Interviewer: The target is bacterial glucose-6-phosphate isomerase: MNVININNCFNNLQQDEQSDIQTLPIVEGEPSFILAALKPERKLGAHYHTKGQEIYHVLEGQGVMEIGVLEDGLVKWEESCVLNAGDVFTVPPNMVHRLANTGKASLKLVFLTSPTHLNEDRFFIH

The starting minibinder is: SALYRGLNPKERAAAIKRLKQQVREMRQMLADDAKEGGMSEETRELIREAIQTDLKEIAELEAQ

Co-folded model of the target and the binder:
């Protein structure tokens, strides 16, 4: 059994190529367990996935998430959520979402998701 | 919005209460920034837009 303590992993996060988020796959599978962080003022830009839901778990910090739909090439934002430590929620497939660190400390999270959501099933909207 | 379709009256009341609490929290973020500074205009505008999104949803739920 391979036991990983994620408290020791935050110095090993990798910068995402398309956003300010830093990530590290801790357990790869269906679902994968992905450790993530956003520094103050940093953002995970608007994007969606087409297959499967994502589960978010907020470990530390505070942020604002917006969830919406893509209509005629434009995002129609339908809800915002204030995120605080301990929060757990899901993002359904085809829902556009973006996340901002609105606090003064790192926003630390876990994603439980398909591994494809980090690459071929991830579509940013600019 | 599609996120709130099909709610019974109890679920609708709970959603309204939660959205109002989120609006209060976001307004507090802006008030704290007005005192302490440090937040970019881009982030302030994002928070203001998120407040308006929630206020619109509250109004739609209250009209049902």

Designer: Every structure and binding effect here is computed, a presumably reasonable guess rather than a measurement.

Interviewer: What would you expect from E25->M in the binder?

Designer: Stronger binding, probably. In the first helix, glutamate lies against target V82 and hydrogen-bonds to target N84. Methionine gives up the bond but keeps the valine contact, where a nonpolar side chain plausibly fits better. This mutant becomes the incumbent.

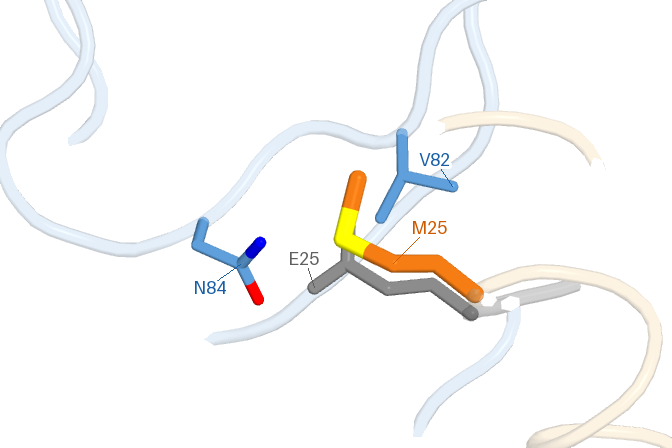
E25->M beside target V82 and N84, with the old side chain gray, the new one orange and target residues blue. Only one of the repeated predictions is pictured each time, with dashes for its possible hydrogen bonds; the text counts only contacts that most of the models share.

Interviewer: Is the mutant with Y4->E and L46->I tighter or looser than that incumbent?

Designer: Looser, by prediction. The tyrosine in the binder's opening loop hydrogen-bonds to target E79, whereas glutamate finds no lasting partner and may be repelled. In the second helix, isoleucine keeps leucine's contacts with target K43 and A100 but misses V64. Either loss could matter.

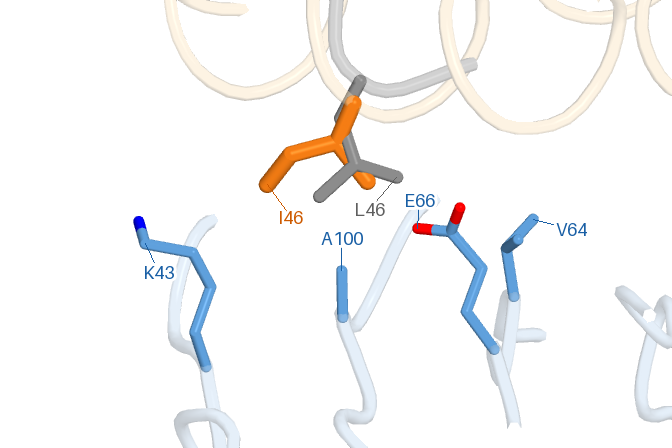
L46->I with target K43, V64, E66 and A100.

Interviewer: Is the binder improved by Q22->N?

Designer: It appears not; predicted binding worsens. From the first helix, glutamine touches target C81 and bonds to the backbone of V82. Asparagine bonds to the target backbone at S80 instead, which may be poor compensation for losing that packing.

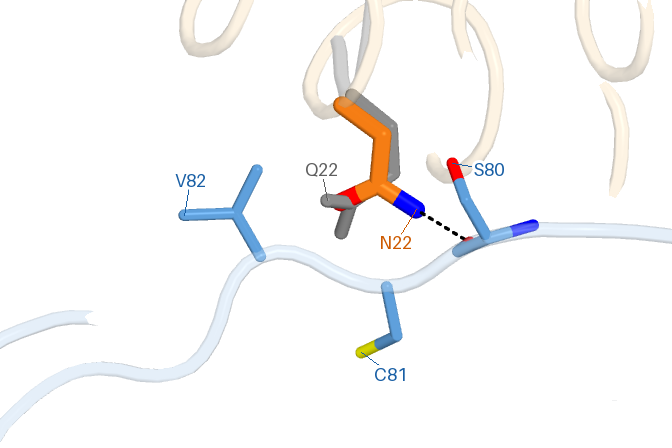
Q22->N with target S80, C81 and V82.

Interviewer: Suppose T43->E and A50->P were present. Would the binder be poorer?

Designer: Yes, far poorer in the prediction, with no reliable placement on the target. Binder T43 bonds to target E41 and touches T102, while the backbone of binder A50 bonds to target S80. Glutamate could repel target E41, and proline could distort the second helix, but their effects can't be separated.

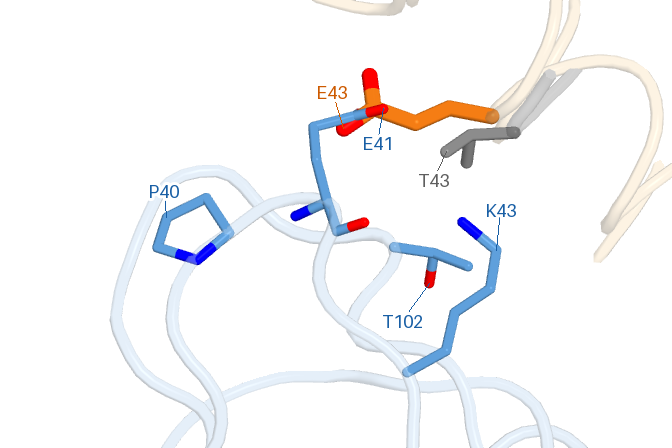
T43->E laid onto the incumbent's pose, near target E41, K43 and T102.

Interviewer: Is E42->Y tolerated without loss of predicted affinity?

Designer: No, a large loss is expected. This second-helix glutamate forms a salt bridge with target K43. Tyrosine still touches the lysine but cannot pair with its charge, and binder L46 loses contact with it too. Together, those disturbances may explain the drop.

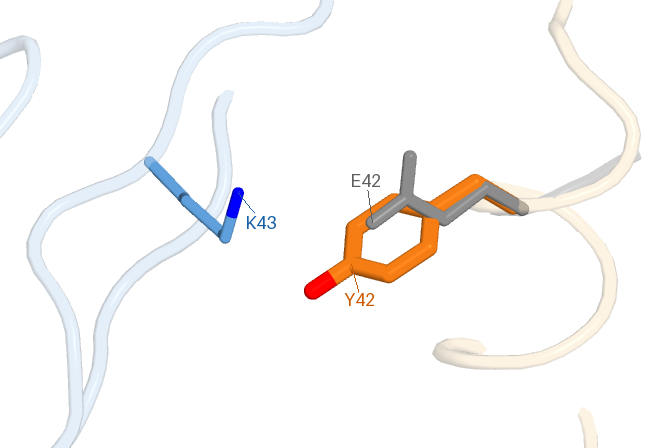
E42->Y beside target K43.

Interviewer: What should we expect from M26->Q?

Designer: Weaker binding, likely. The first-helix methionine rests against target S80. With glutamine, the binder docks differently, and the new side chain bonds to target Y48 and touches F123. A polar amide may suit the original site less well.

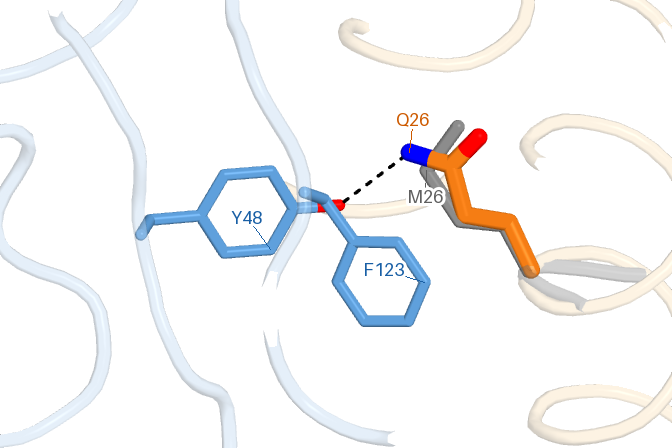
M26->Q with target Y48 and F123, the old binder laid onto the new pose.

Interviewer: Do L3->F and E36->L make a tighter or a looser binder?

Designer: Much looser, as modelled, and no dependable complex emerges. In the incumbent, loop residue L3 nestles against target E78 and M95, and binder E36 pairs with target K104. Phenylalanine may crowd the first site, while leucine cannot supply the charge for the second.

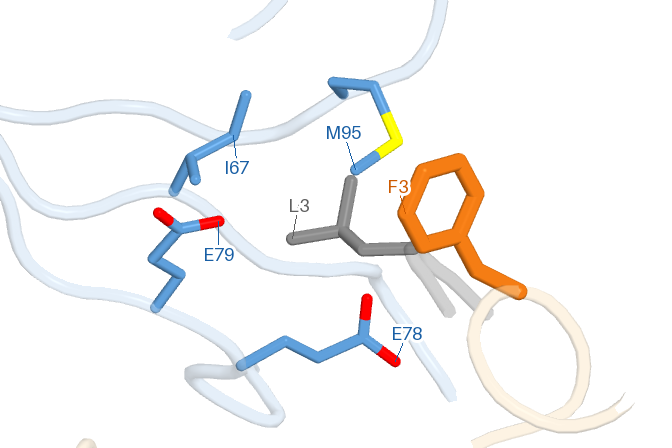
L3->F laid onto the incumbent's pose, near target I67, E78, E79 and M95.

Interviewer: Does combining Q22->A with L46->M improve things?

Designer: Apparently not; computed binding weakens. Alanine only grazes the target, giving up glutamine's C81 contact and backbone bond. Methionine retains target V64 but loses K43 and A100. Both helices seem to sacrifice useful packing.

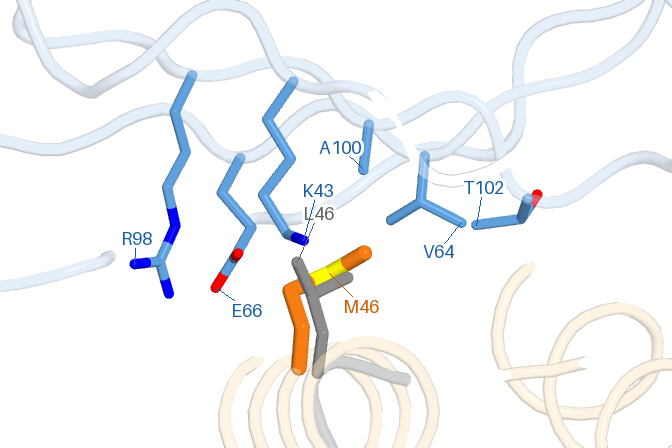
L46->M with target K43, V64, R98 and A100.

Interviewer: Suppose L46->M came with M29->L instead. Would that be poorer than the incumbent?

Designer: Yes, it is predicted to be poorer. Methionine at 46 again holds only target V64. In the first helix, M29 spans target Q62, V64 and V82, and leucine drops V64 from that set. Both mutations stay hydrophobic, suggesting that reach and shape matter too.

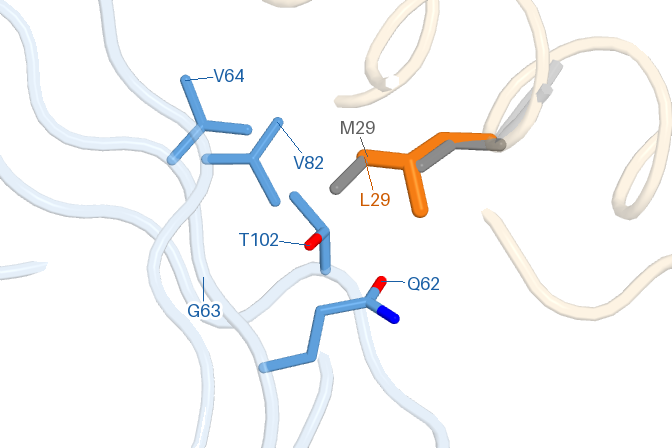
M29->L with target Q62, V64 and V82.

Interviewer: Are L3->K and R18->A tolerated?

Designer: No, predicted affinity falls sharply, and the binder's placement becomes uncertain. Lysine puts a charge where leucine meets target E78 and M95. Alanine removes the first helix's salt bridge to target E79. Either might loosen the hold on this part of the target.

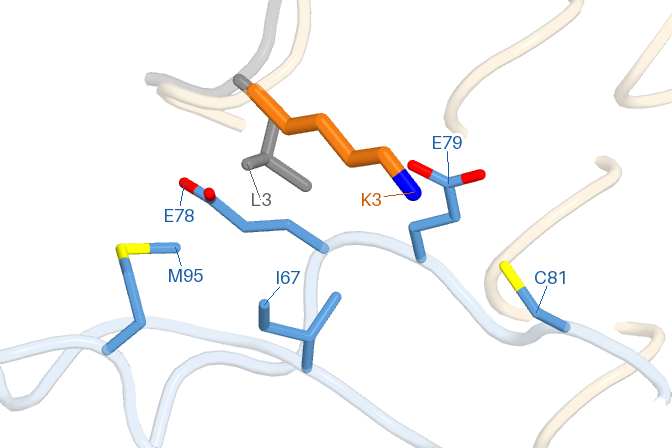
L3->K laid onto the incumbent's pose, near target I67, E78, E79 and M95.

Interviewer: What would you expect with A2->M and A50->Q?

Designer: Much weaker binding, probably; no convincing bound arrangement appears. Both binder alanines hydrogen-bond through their backbones, A2 to target E78 and A50 to target S80. Such close approaches may leave little room for longer side chains, though I can't say which position is responsible.

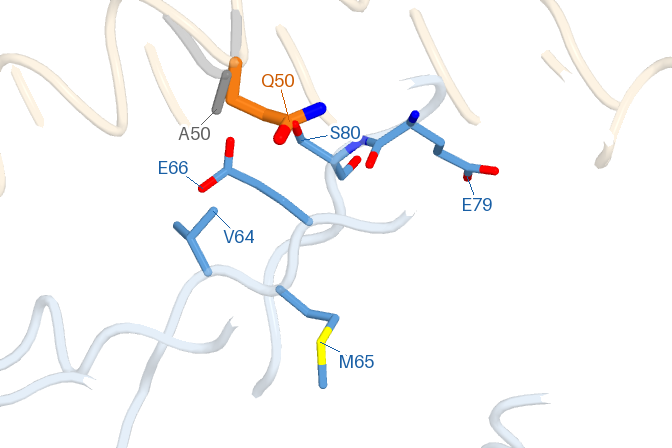
A50->Q laid onto the incumbent's pose, near target V64, E66 and S80.

Interviewer: Tighter or looser with M25->I and E36->N?

Designer: Looser, the prediction says. Isoleucine touches target V82 as methionine does. Farther along the first helix, neutral asparagine loses the salt bridge to target K104 and finds no stable replacement. That is the more visible loss, but isoleucine could contribute as well.

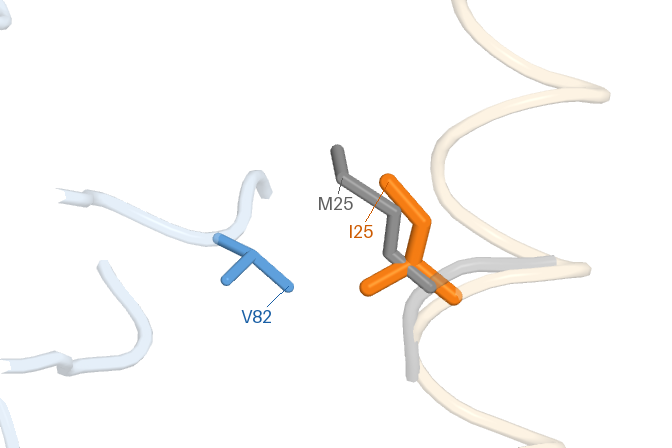
M25->I beside target V82.

Interviewer: Is the binder improved by Q22->T with L46->F?

Designer: It appears so; predicted binding strengthens. Threonine keeps contact with target C81, though without glutamine's backbone bond. Phenylalanine retains target K43, V64 and A100 and extends to R98 and L99, so its ring plausibly covers these strands more fully. Binder E42 loses its salt bridge, suggesting that link isn't indispensable. Neither mutation earns sole credit, and both enter the new incumbent.

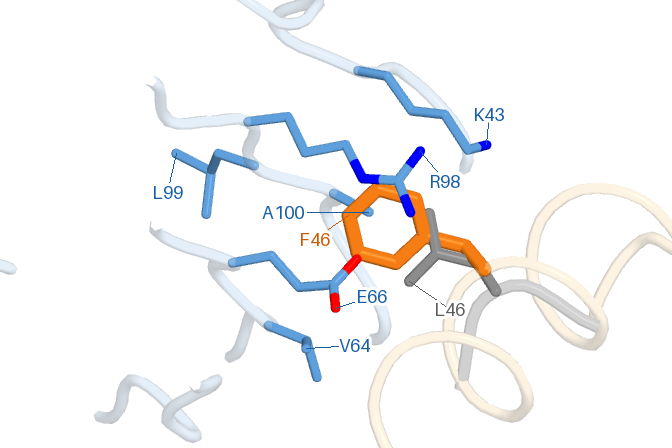
L46->F with target K43, V64, R98, L99 and A100.

Interviewer: Suppose we add G38->S and I47->W. Would the binder suffer?

Designer: Yes, badly by prediction, with no trustworthy docking. The glycine, in the loop between the helices, only brushes target E41, but it may allow a turn that serine resists. The isoleucine sits against target T102, where tryptophan may be too bulky.

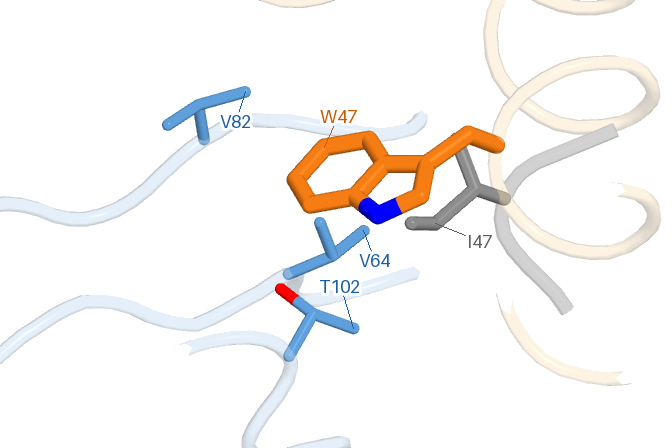
I47->W with target V64, V82 and T102.

Interviewer: Can the incumbent take T22->S and F46->W without cost?

Designer: No, modelled affinity drops. Serine barely reaches target C81, which threonine rests against. Tryptophan keeps all of phenylalanine's partners and adds target M65 and E66. Either the larger ring fits less comfortably or the loss at 22 outweighs it, I suspect; wider contact doesn't guarantee improvement.

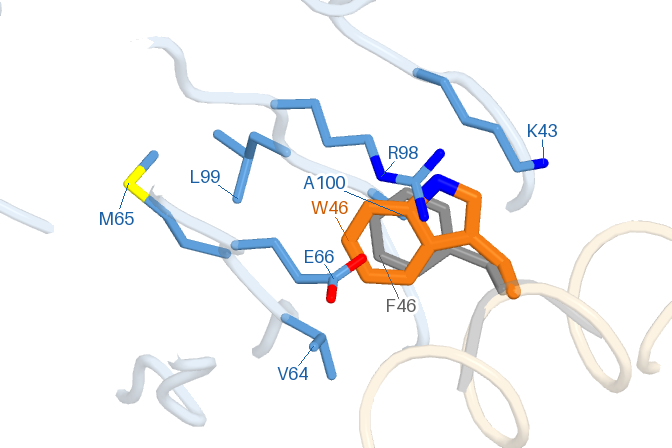
F46->W with target K43, V64, M65, E66, R98, L99 and A100.

Interviewer: What do you expect from M26->S together with E57->D?

Designer: Far weaker binding, likely. Methionine now lies against target V64, whereas serine merely skims V82. At 57, in the second helix, either acid scarcely meets the target around E78. Lost hydrophobic packing at 26 is the likelier cause, although this pair doesn't isolate it.

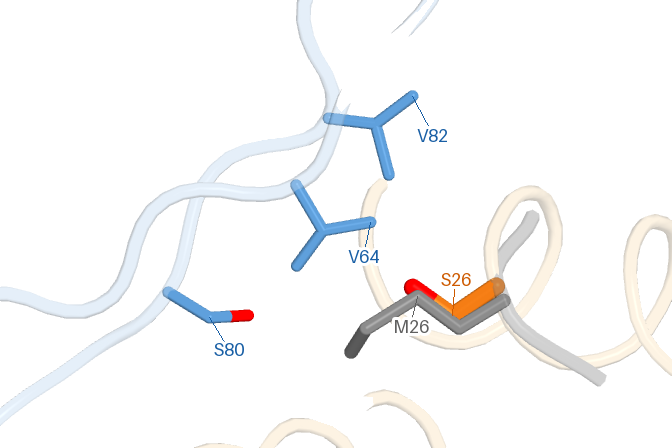
M26->S with target V64, S80 and V82.

Interviewer: Is the mutant carrying M26->Y and M29->T tighter or looser?

Designer: Predicted to be far looser, without a credible binding position. Both methionines touch target V64, and the one at 29 also reaches Q62 and V82. A rigid ring and a short, branched side chain probably cannot reproduce their flexible fit.

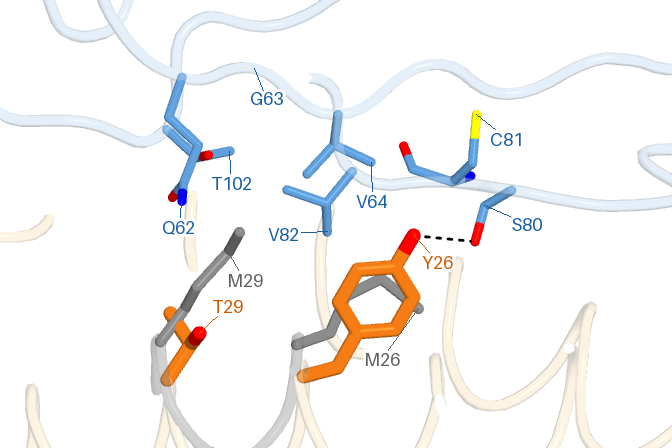
M26->Y and M29->T with target Q62, V64, S80 and V82.

Interviewer: Do Y4->I and T22->V improve the binder?

Designer: It seems not; computed binding worsens greatly, and the binder sits differently. Isoleucine loses tyrosine's hydrogen bond and packing with target E79. Valine ends up against target E41 rather than C81. Each mutation removes a hydroxyl, but the contacts don't reveal what drives the move.

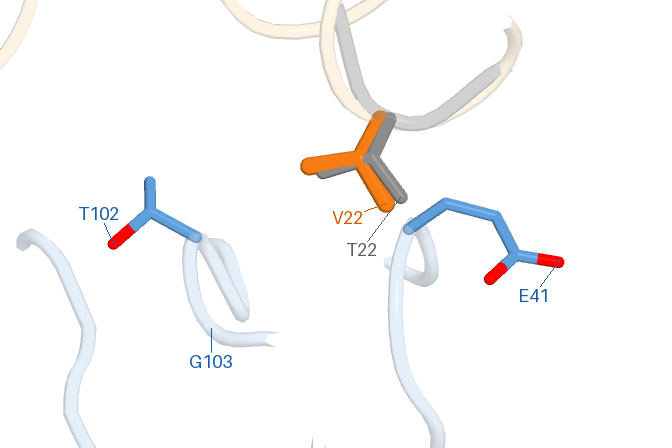
T22->V with target E41, T102 and G103, the old binder laid onto the new pose.

Interviewer: Suppose E49->D and E57->W were present. Would the binder be poorer?

Designer: No, it is predicted to be better. The shorter aspartate, in the second helix, gives up a salt bridge to target R98. Tryptophan, replacing a glutamate that hardly engages, lies against target E78 and bonds to the backbone of target W77. The binder's opening loop also gains hydrogen bonds to target E78. Those gains plausibly outweigh the lost bridge, though the mutations aren't separated. Both are kept.

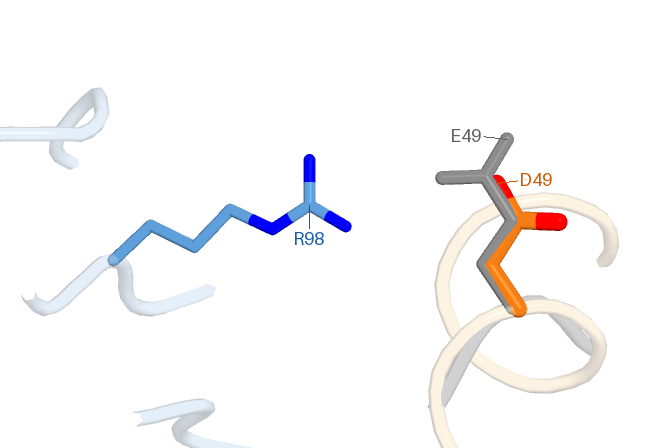
E49->D beside target R98.

Interviewer: Which design comes out best overall?

Designer: This incumbent, carrying Q22->T, E25->M, L46->F, E49->D and E57->W. It is predicted to bind far better than the starting design, with a confidently modelled interface.

Its sequence is: SALYRGLNPKERAAAIKRLKQTVRMMRQMLADDAKEGGMSEETREFIRDAIQTDLKWIAELEAQ

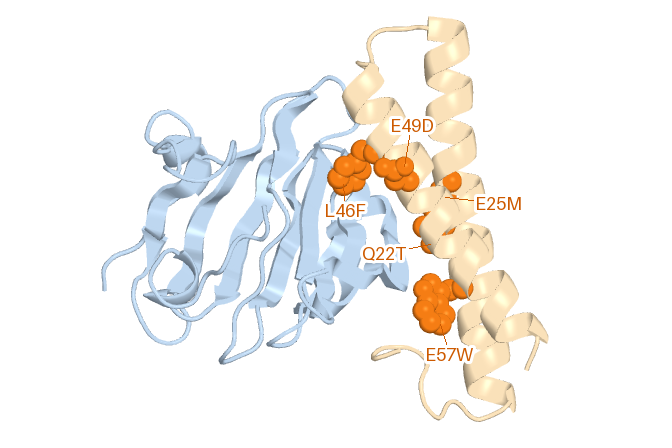
The final complex, with the target pale blue, the binder pale orange and side chains that differ from the start as orange spheres.

Interviewer: So what does this target want from a binder?

Designer: The predictions favor nonpolar cover over the target's strands around V64, V82 and A100: flexible methionines at binder positions 25, 26 and 29, and phenylalanine at 46. They also favor threonine at 22 against target C81 and tryptophan at 57 beside target W77 and E78, accompanied by aspartate at 49. Among the gains, only methionine at 25 is established on its own.

Around that patch, they favor complementary charges, with binder R18 facing target E79, binder E36 facing target K104 and binder E42 facing target K43. The opening loop does best with leucine at 3 and tyrosine at 4, and the second helix with threonine at 43, isoleucine at 47 and a small alanine at 50.

They argue against polar replacements at binder position 26, asparagine at 22 and tyrosine at 42. More tentatively, since the evidence comes from paired mutations, they discourage acids at 4 or 43 facing the target's glutamates, tiny side chains at 22, extra bulk at 47 or 50, and proline within the second helix.